Designing a minibinder for ribonuclease P protein component 1

A loop isoleucine, with a glycine beside it and acidic side chains nearby, marks the site on our target, ribonuclease P protein component 1 from Methanocella. The binder is a 92-residue helical protein. All structures here are modeled, so read every effect on binding as a prediction rather than a measurement.

Target sequence: MDITPENIVYHELIGLPVMVETPPYRVSGTVVDETKNMLVIGTEQHEVKVPKSCCSFVFTIPDGRRVRVRGDLLQSQPENRIPKRKRKGK

Starting binder: HLPPGASFRERMRLLLRTMMRLSEVVLRAPSREEGMRRAQEMEDSVFRAASEAAAEAAERGDDEAEIQRWIRRAAAGFRRRSALLRERIRRA

Backbone model:
């Protein structure tokens, strides 16, 4: 499944290289986990939890493009951002 | 690598961080062919480790639905990292 600048906010972010542009967070690494309000970014040495709402992120997507995303656009859990599979209603 | 009490989520996060370190080895390959070979070896190793972690979690009696949810997220993450590496190898 191809991730693009247009659909990144609807995609699972785990595995993407990321740089945080917002001080005091001077972090570059890989998204290793995500919750409703936080991204967990892994460096070679440790993990840093970064709040989504106050930060901007630059992701590197598989085709090599860098995509700047405001963190408030990522506030929902991945399940709520990613289009849900159809389910039988009852 | 991990202590015996590490959660399945902790194991998956460690594997993703490990891919970051291994990516540098892949990118320093002397040729595109060697880089692609190293990327495949990295992917195979990480997916094997992820499968083992999932089996251990299931054997401990961890919630099967939770394990499957995290496997899907982790596999997607590993595939994204691998695709990024392969694209960078092609561009080199």
């Amino acid at each position: 499944m191809d991730i693009t600048p247009e659909n990144i906010v609807y995609h699972e972010l785990i595995g993407l290289p990321v740089m945080v542009e917002t001080p005091p967070y001077r972090v570059s690494g890989t998204v290793v986990d995500e919750t409703k309000n936080m991204l967990v970014i892994g460096t070679e040495q440790h993990e840093v939890k970064v709040p989504k709402s106050c930060c901007s992120f630059v992701f590197t997507i598989p085709d090599g493009r860098r995509v700047r995303v405001r963190g408030d656009l990522l506030q929902s859990q991945p399940e709520n951002r990613i289009p849900k599979r159809k389910r039988k209603g009852k | 690598h991990l202590p015996p009490g590490a959660s399945f989520r902790e194991r998956m996060r460690l594997l993703l961080r490990t891919m970051m370190r291994l990516s540098e080895v892949v990118l320093r390959a002397p040729s595109r062919e060697e880089g692609m070979r190293r990327a495949q070896e990295m992917e195979d190793s990480v997916f094997r480790a992820a499968s083992e972690a999932a089996a251990e979690a299931a054997e401990r009696g961890d919630d099967e639905a939770e394990i499957q949810r995290w496997i899907r997220r982790a596999a997607a993450g590993f595939r994204r990292r691998s695709a990024l590496l392969r694209e960078r190898i092609r561009r080199a």

That isoleucine, target I14, touches binder L16 on helix 1 and W70 on helix 3. Binder R9, R13 and R73 form salt bridges with the surrounding acids. Each candidate is built from, and compared with, the best design so far, called the parent.

The M20T variant shows far poorer predicted binding. In the parent, this helix 1 methionine rests against target G29 and T43; with threonine, no reliable binding pose emerges. A short, polar side chain probably cannot cover that surface.

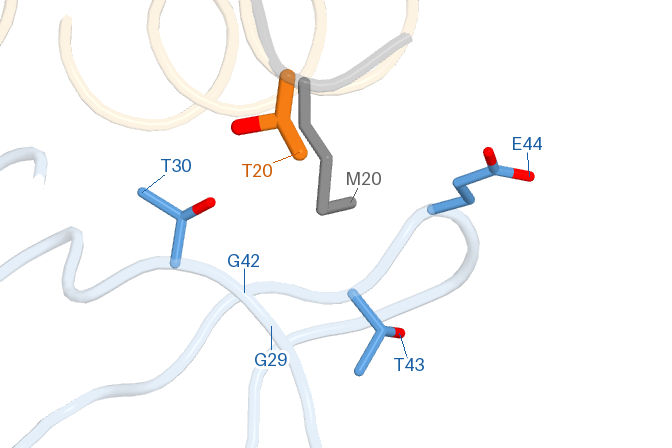
M20T laid onto the parent's pose, with the old side chain gray, the new one orange and target residues, including G29 and T43, blue. These views use one predicted model apiece and draw its polar contacts as dashes; some don't hold up in repeat predictions, and the text doesn't count them.

In simulations of the complex, R81S is predicted to bind about as favorably as the parent. This helix 3 arginine only grazes target G15, P17 and T30. Serine hydrogen-bonds to the G15 backbone, but brings no net benefit and is not kept.

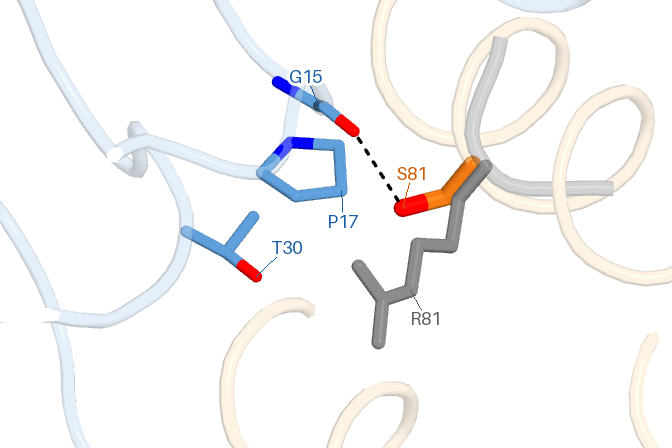
R81S beside target G15, P17 and T30.

The R81Q variant is a keeper, predicted to bind better. Glutamine also bonds to the target G15 backbone, and binder R80 now leans on G15. Since serine bonds there too, glutamine's advantage may lie in its longer reach. This candidate becomes the parent.

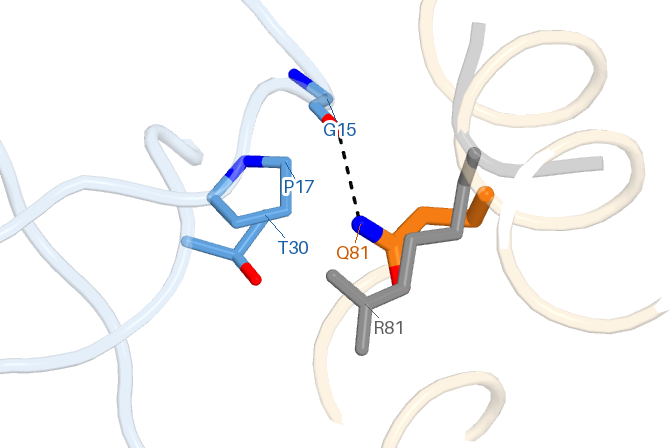
R81Q beside target G15, P17 and T30.

In the R13I variant, modeled recognition of the target is far poorer. From helix 1, the arginine lies against target V32 and forms salt bridges with D33 and E47. Isoleucine can form neither bridge, and the binder's placement becomes uncertain.

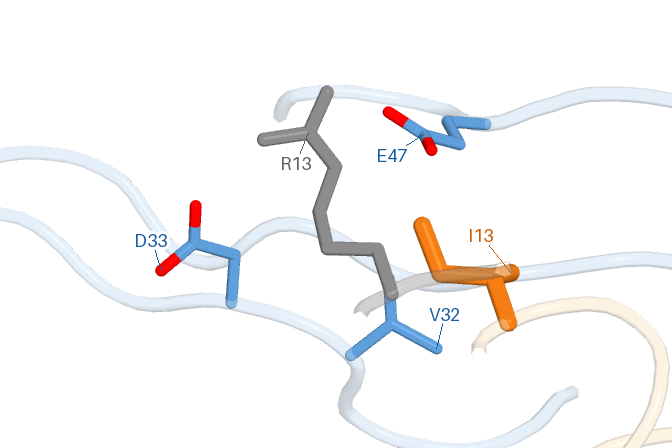
R13I with target V32, D33 and E47.

Bottom line on R13E: much poorer predicted binding. No dependable pose remains. Glutamate puts a negative charge where arginine pairs with target D33 and E47, plausibly turning attraction into repulsion.

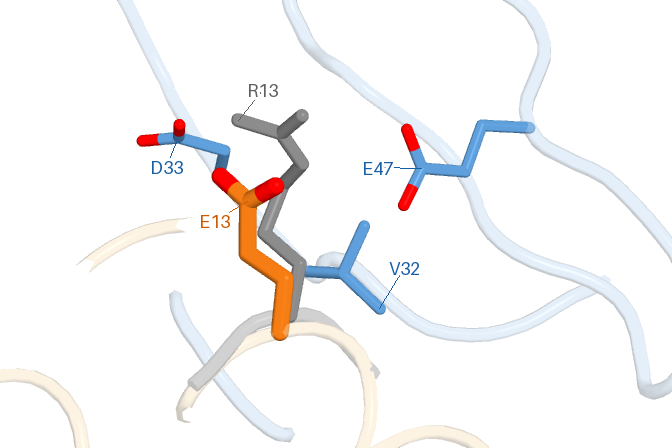
R13E laid onto the parent's pose, near target V32, D33 and E47.

The L84Y variant shows poorer computed binding. This helix 3 leucine touches target P17 and P62, while tyrosine keeps only P62. Despite new contacts elsewhere, binder R80 and Q81 both lose their hold on target G15, suggesting that the larger ring shifts the helix.

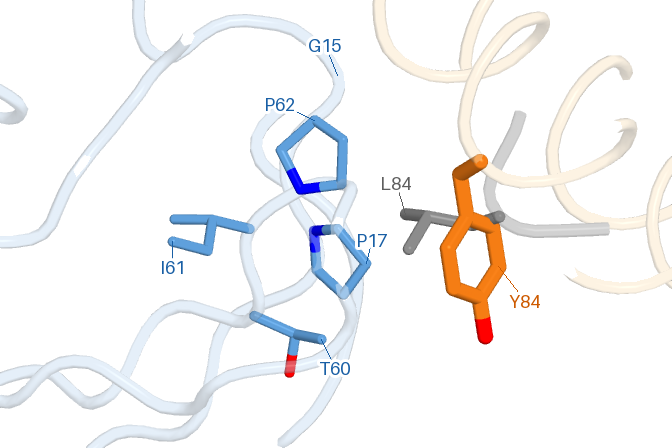
L84Y among target G15, P17 and P62.

In simulations, G77N is expected to bind far less favorably than the parent. The helix 3 glycine just brushes target I14 and G15, and asparagine leaves no trustworthy pose. There is probably too little room for its side chain.

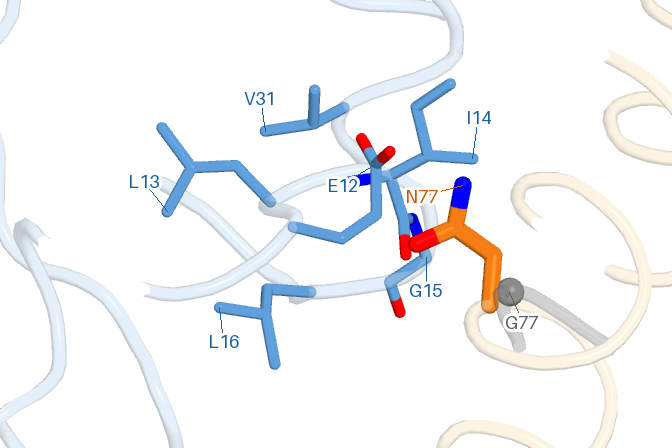
G77N laid onto the parent's pose, facing target I14 and G15.

The R13T variant is one to drop, with far worse predicted binding. Threonine is polar, but short and uncharged, so it cannot reproduce arginine's salt bridges to target D33 and E47. The complex has no convincing arrangement.

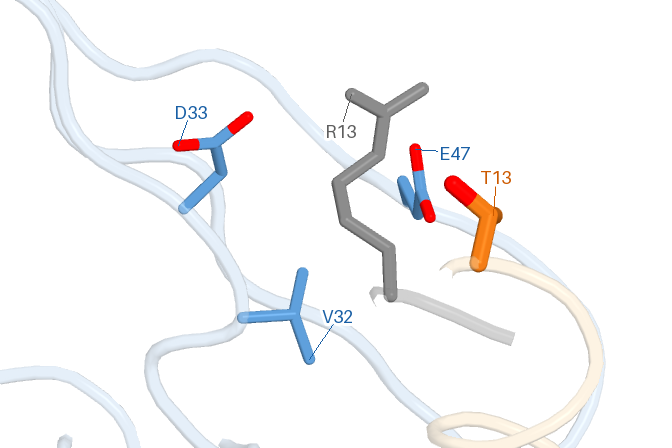
R13T laid onto the parent's pose, near target V32, D33 and E47.

In the L16F variant, predicted recognition is much poorer than in the parent. The binder's leucine sits against target V32, whereas the phenylalanine candidate cannot be placed reliably. Both side chains are hydrophobic, so size or shape is the likely problem.

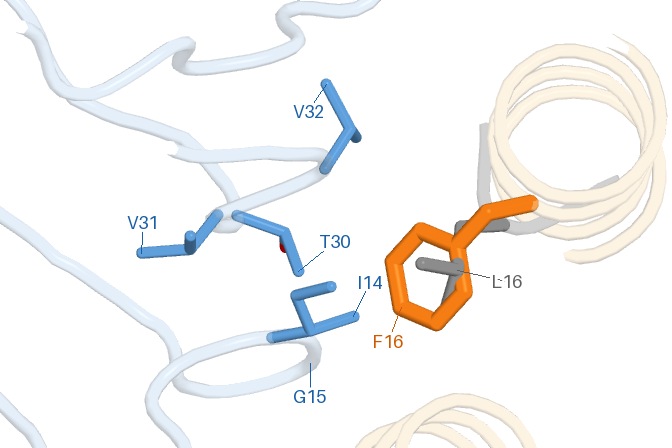
Binder edit L16F near target I14, T30 and V32.

Bottom line on A76L: improved predicted binding. Alanine on helix 3 scarcely reaches target I14, while leucine extends to target E12. Even a glutamate offers nonpolar carbons to pack against, which may explain the gain. The edit joins R81Q in the parent.

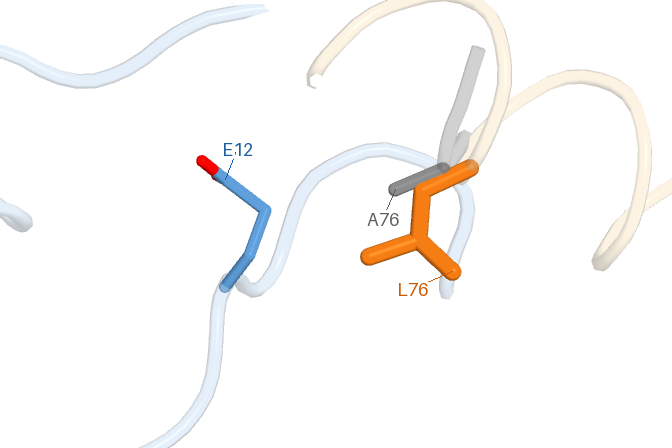
A76L beside target E12.

The R13P variant shows far poorer modeled binding. It removes the side chain that engages target V32, D33 and E47, and no reliable pose is found. Proline also lacks a backbone amide hydrogen and may distort helix 1.

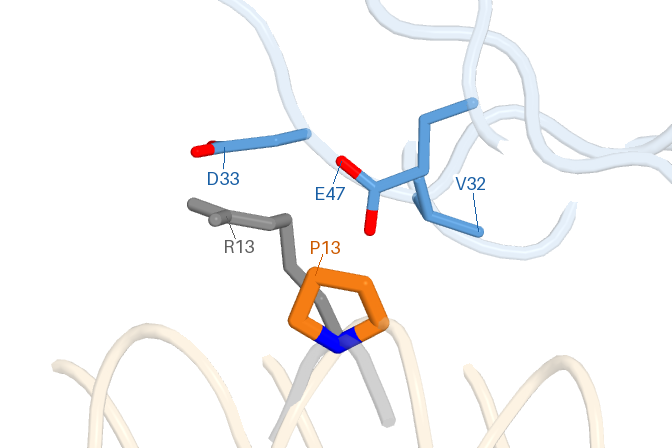
R13P with target V32, D33 and E47.

In simulations of the complex, R9K is predicted to bind more favorably than the parent. This helix 1 arginine pairs with target D33 and bonds to the E34 backbone; lysine hardly touches D33. Binder R17 and M20 also lose contacts, but R73 gains a salt bridge to D33, and binder L16 and L76 settle against target I14. The benefit may therefore be indirect. R9K is carried forward.

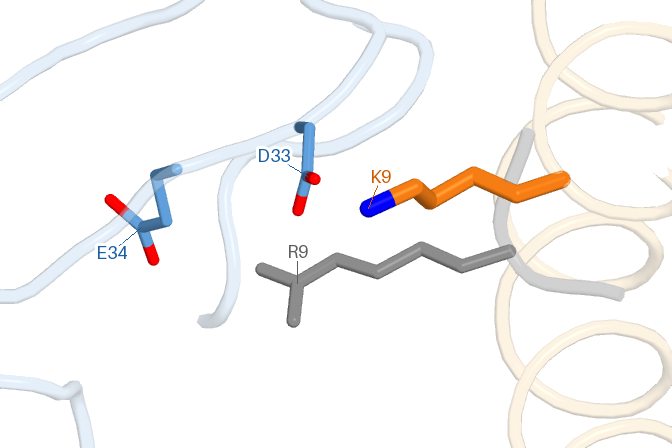
R9K beside target D33 and E34.

The Q81V variant is dropped, as it is predicted to bind far worse. Valine's side chain cannot make glutamine's hydrogen bond to target G15, and binder R80 loses contact with target P62. Arginine, serine and glutamine are all polar, so this position seems to prefer a hydrogen-bond donor.

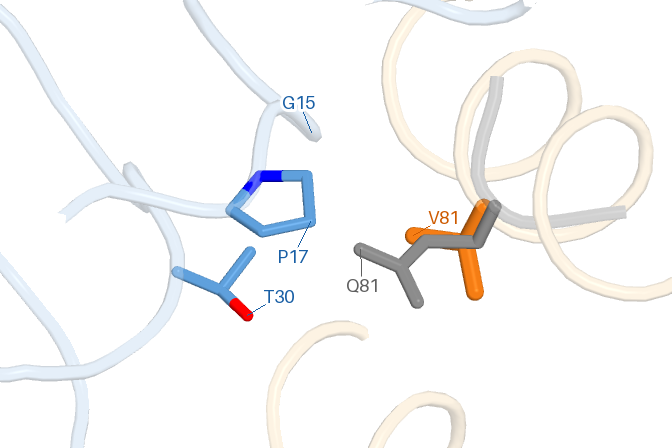
Q81V beside target G15, P17 and T30.

In the L16K variant, computed recognition of the target is far poorer. The parent's leucine touches target I14 and V32, and lysine leaves the pose unresolved. Burying a charge against those hydrophobic residues is probably costly.

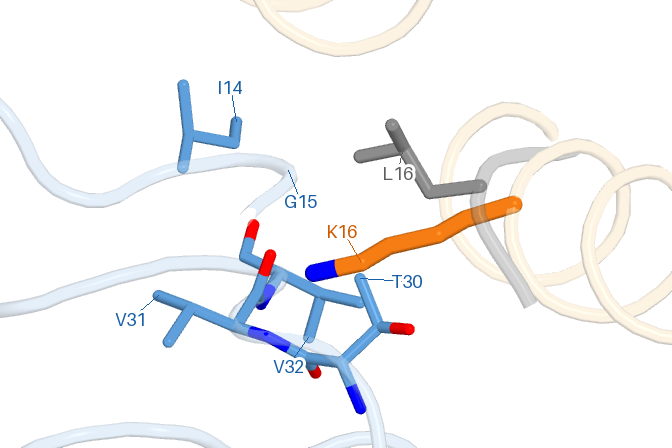
Binder edit L16K laid onto the parent's pose, near target I14 and V32.

Bottom line on E87V: binding is expected to improve. The helix 3 glutamate only skims target P62 and D63, whereas valine rests on D63. Trading an acid near an acid for a packing contact plausibly helps, although binder R73 loses its packing against target E12. This candidate is the new parent.

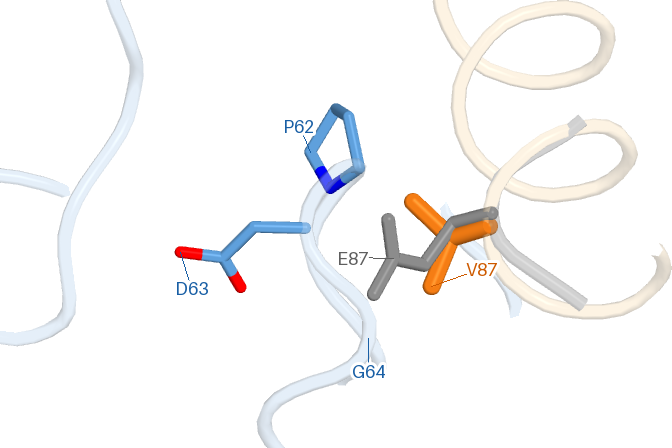
E87V beside target P62, D63 and G64.

The A74W variant shows much poorer predicted binding. Neither side chain at this helix 3 position makes much contact with target I14. Binder R17 and R80 gain contacts, but binder L16 loses target I14 and V32, and M20 loses target G29. The bulky ring may push helix 1 out of place.

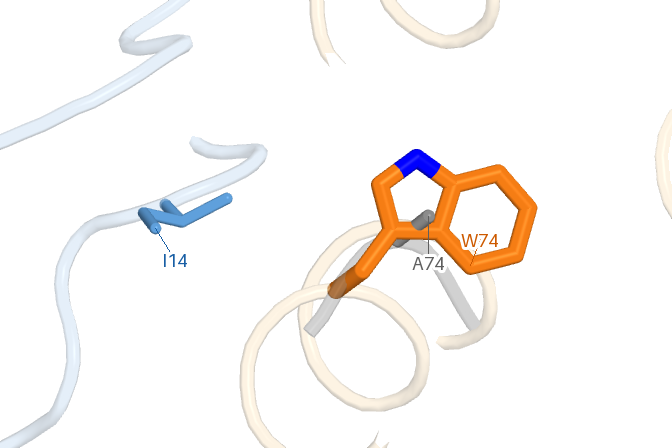
A74W beside target I14.

In simulations, R13V is predicted to bind about as favorably as the parent, which stays. Valine gives up both salt bridges but touches target V32 and E47, while binder R17 trades its E47 bridge for backbone bonds to target E44 and Q45. The contacts do not fully explain why valine is tolerated when isoleucine and threonine are not. Those edits come from an earlier parent, so the bridge now joining binder R73 to target D33 may compensate.

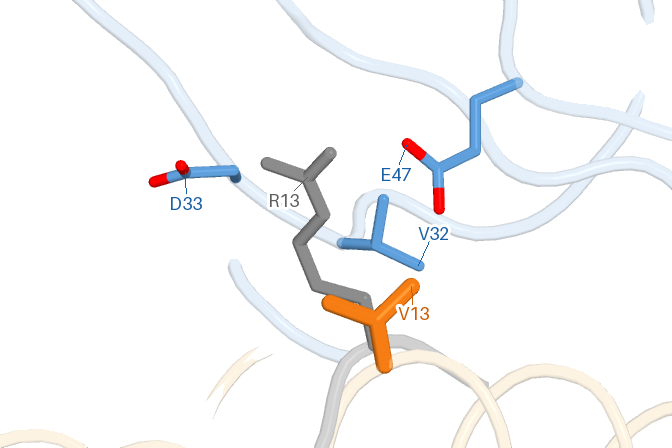
R13V with target V32, D33 and E47.

The L76H variant is a drop, with far worse modeled binding. Leucine now covers target E12 and I14, and histidine yields no dependable pose. A polar, rigid ring probably suits this patch less well than an aliphatic chain.

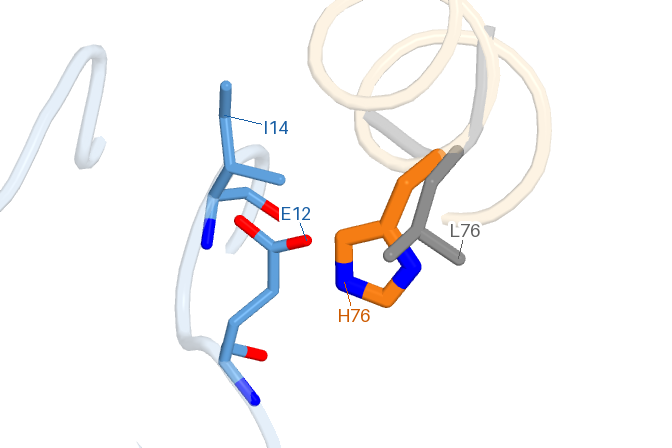
L76H laid onto the parent's pose, near target E12 and I14.

The best design overall is R9K+A76L+R81Q+E87V. It is predicted to bind far better than the start, and its interface is modeled with confidence.

Final binder: HLPPGASFKERMRLLLRTMMRLSEVVLRAPSREEGMRRAQEMEDSVFRAASEAAAEAAERGDDEAEIQRWIRRAALGFRRQSALLRVRIRRA

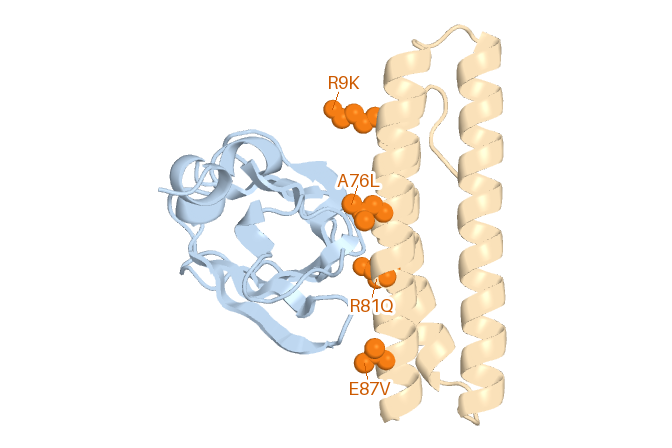
The whole final complex, with the target pale blue, the binder pale orange and side chains that differ from the start as orange spheres.

On binder helix 1, the predictions favor leucine at 16 against target I14 and V32, and methionine at 20 over target G29 and T30. Binder R13, R17 and R73 supply positive charge for target E12, D33 and E47. Arginine is the safest choice at 13, with valine tolerated in the final background, and lysine is preferred to arginine at 9.

On helix 3, they favor leucine at 76, which joins W70 around target I14, and glutamine at 81, which joins R80 in bonding to the target backbone. Leucine at 84 suits the target's prolines, and valine at 87 suits target D63. They argue against bulk at binder positions 74 and 77, aromatic rings at 16, 76 and 84, a charge at 16, threonine at 20, valine at 81, and an acid or proline at 13.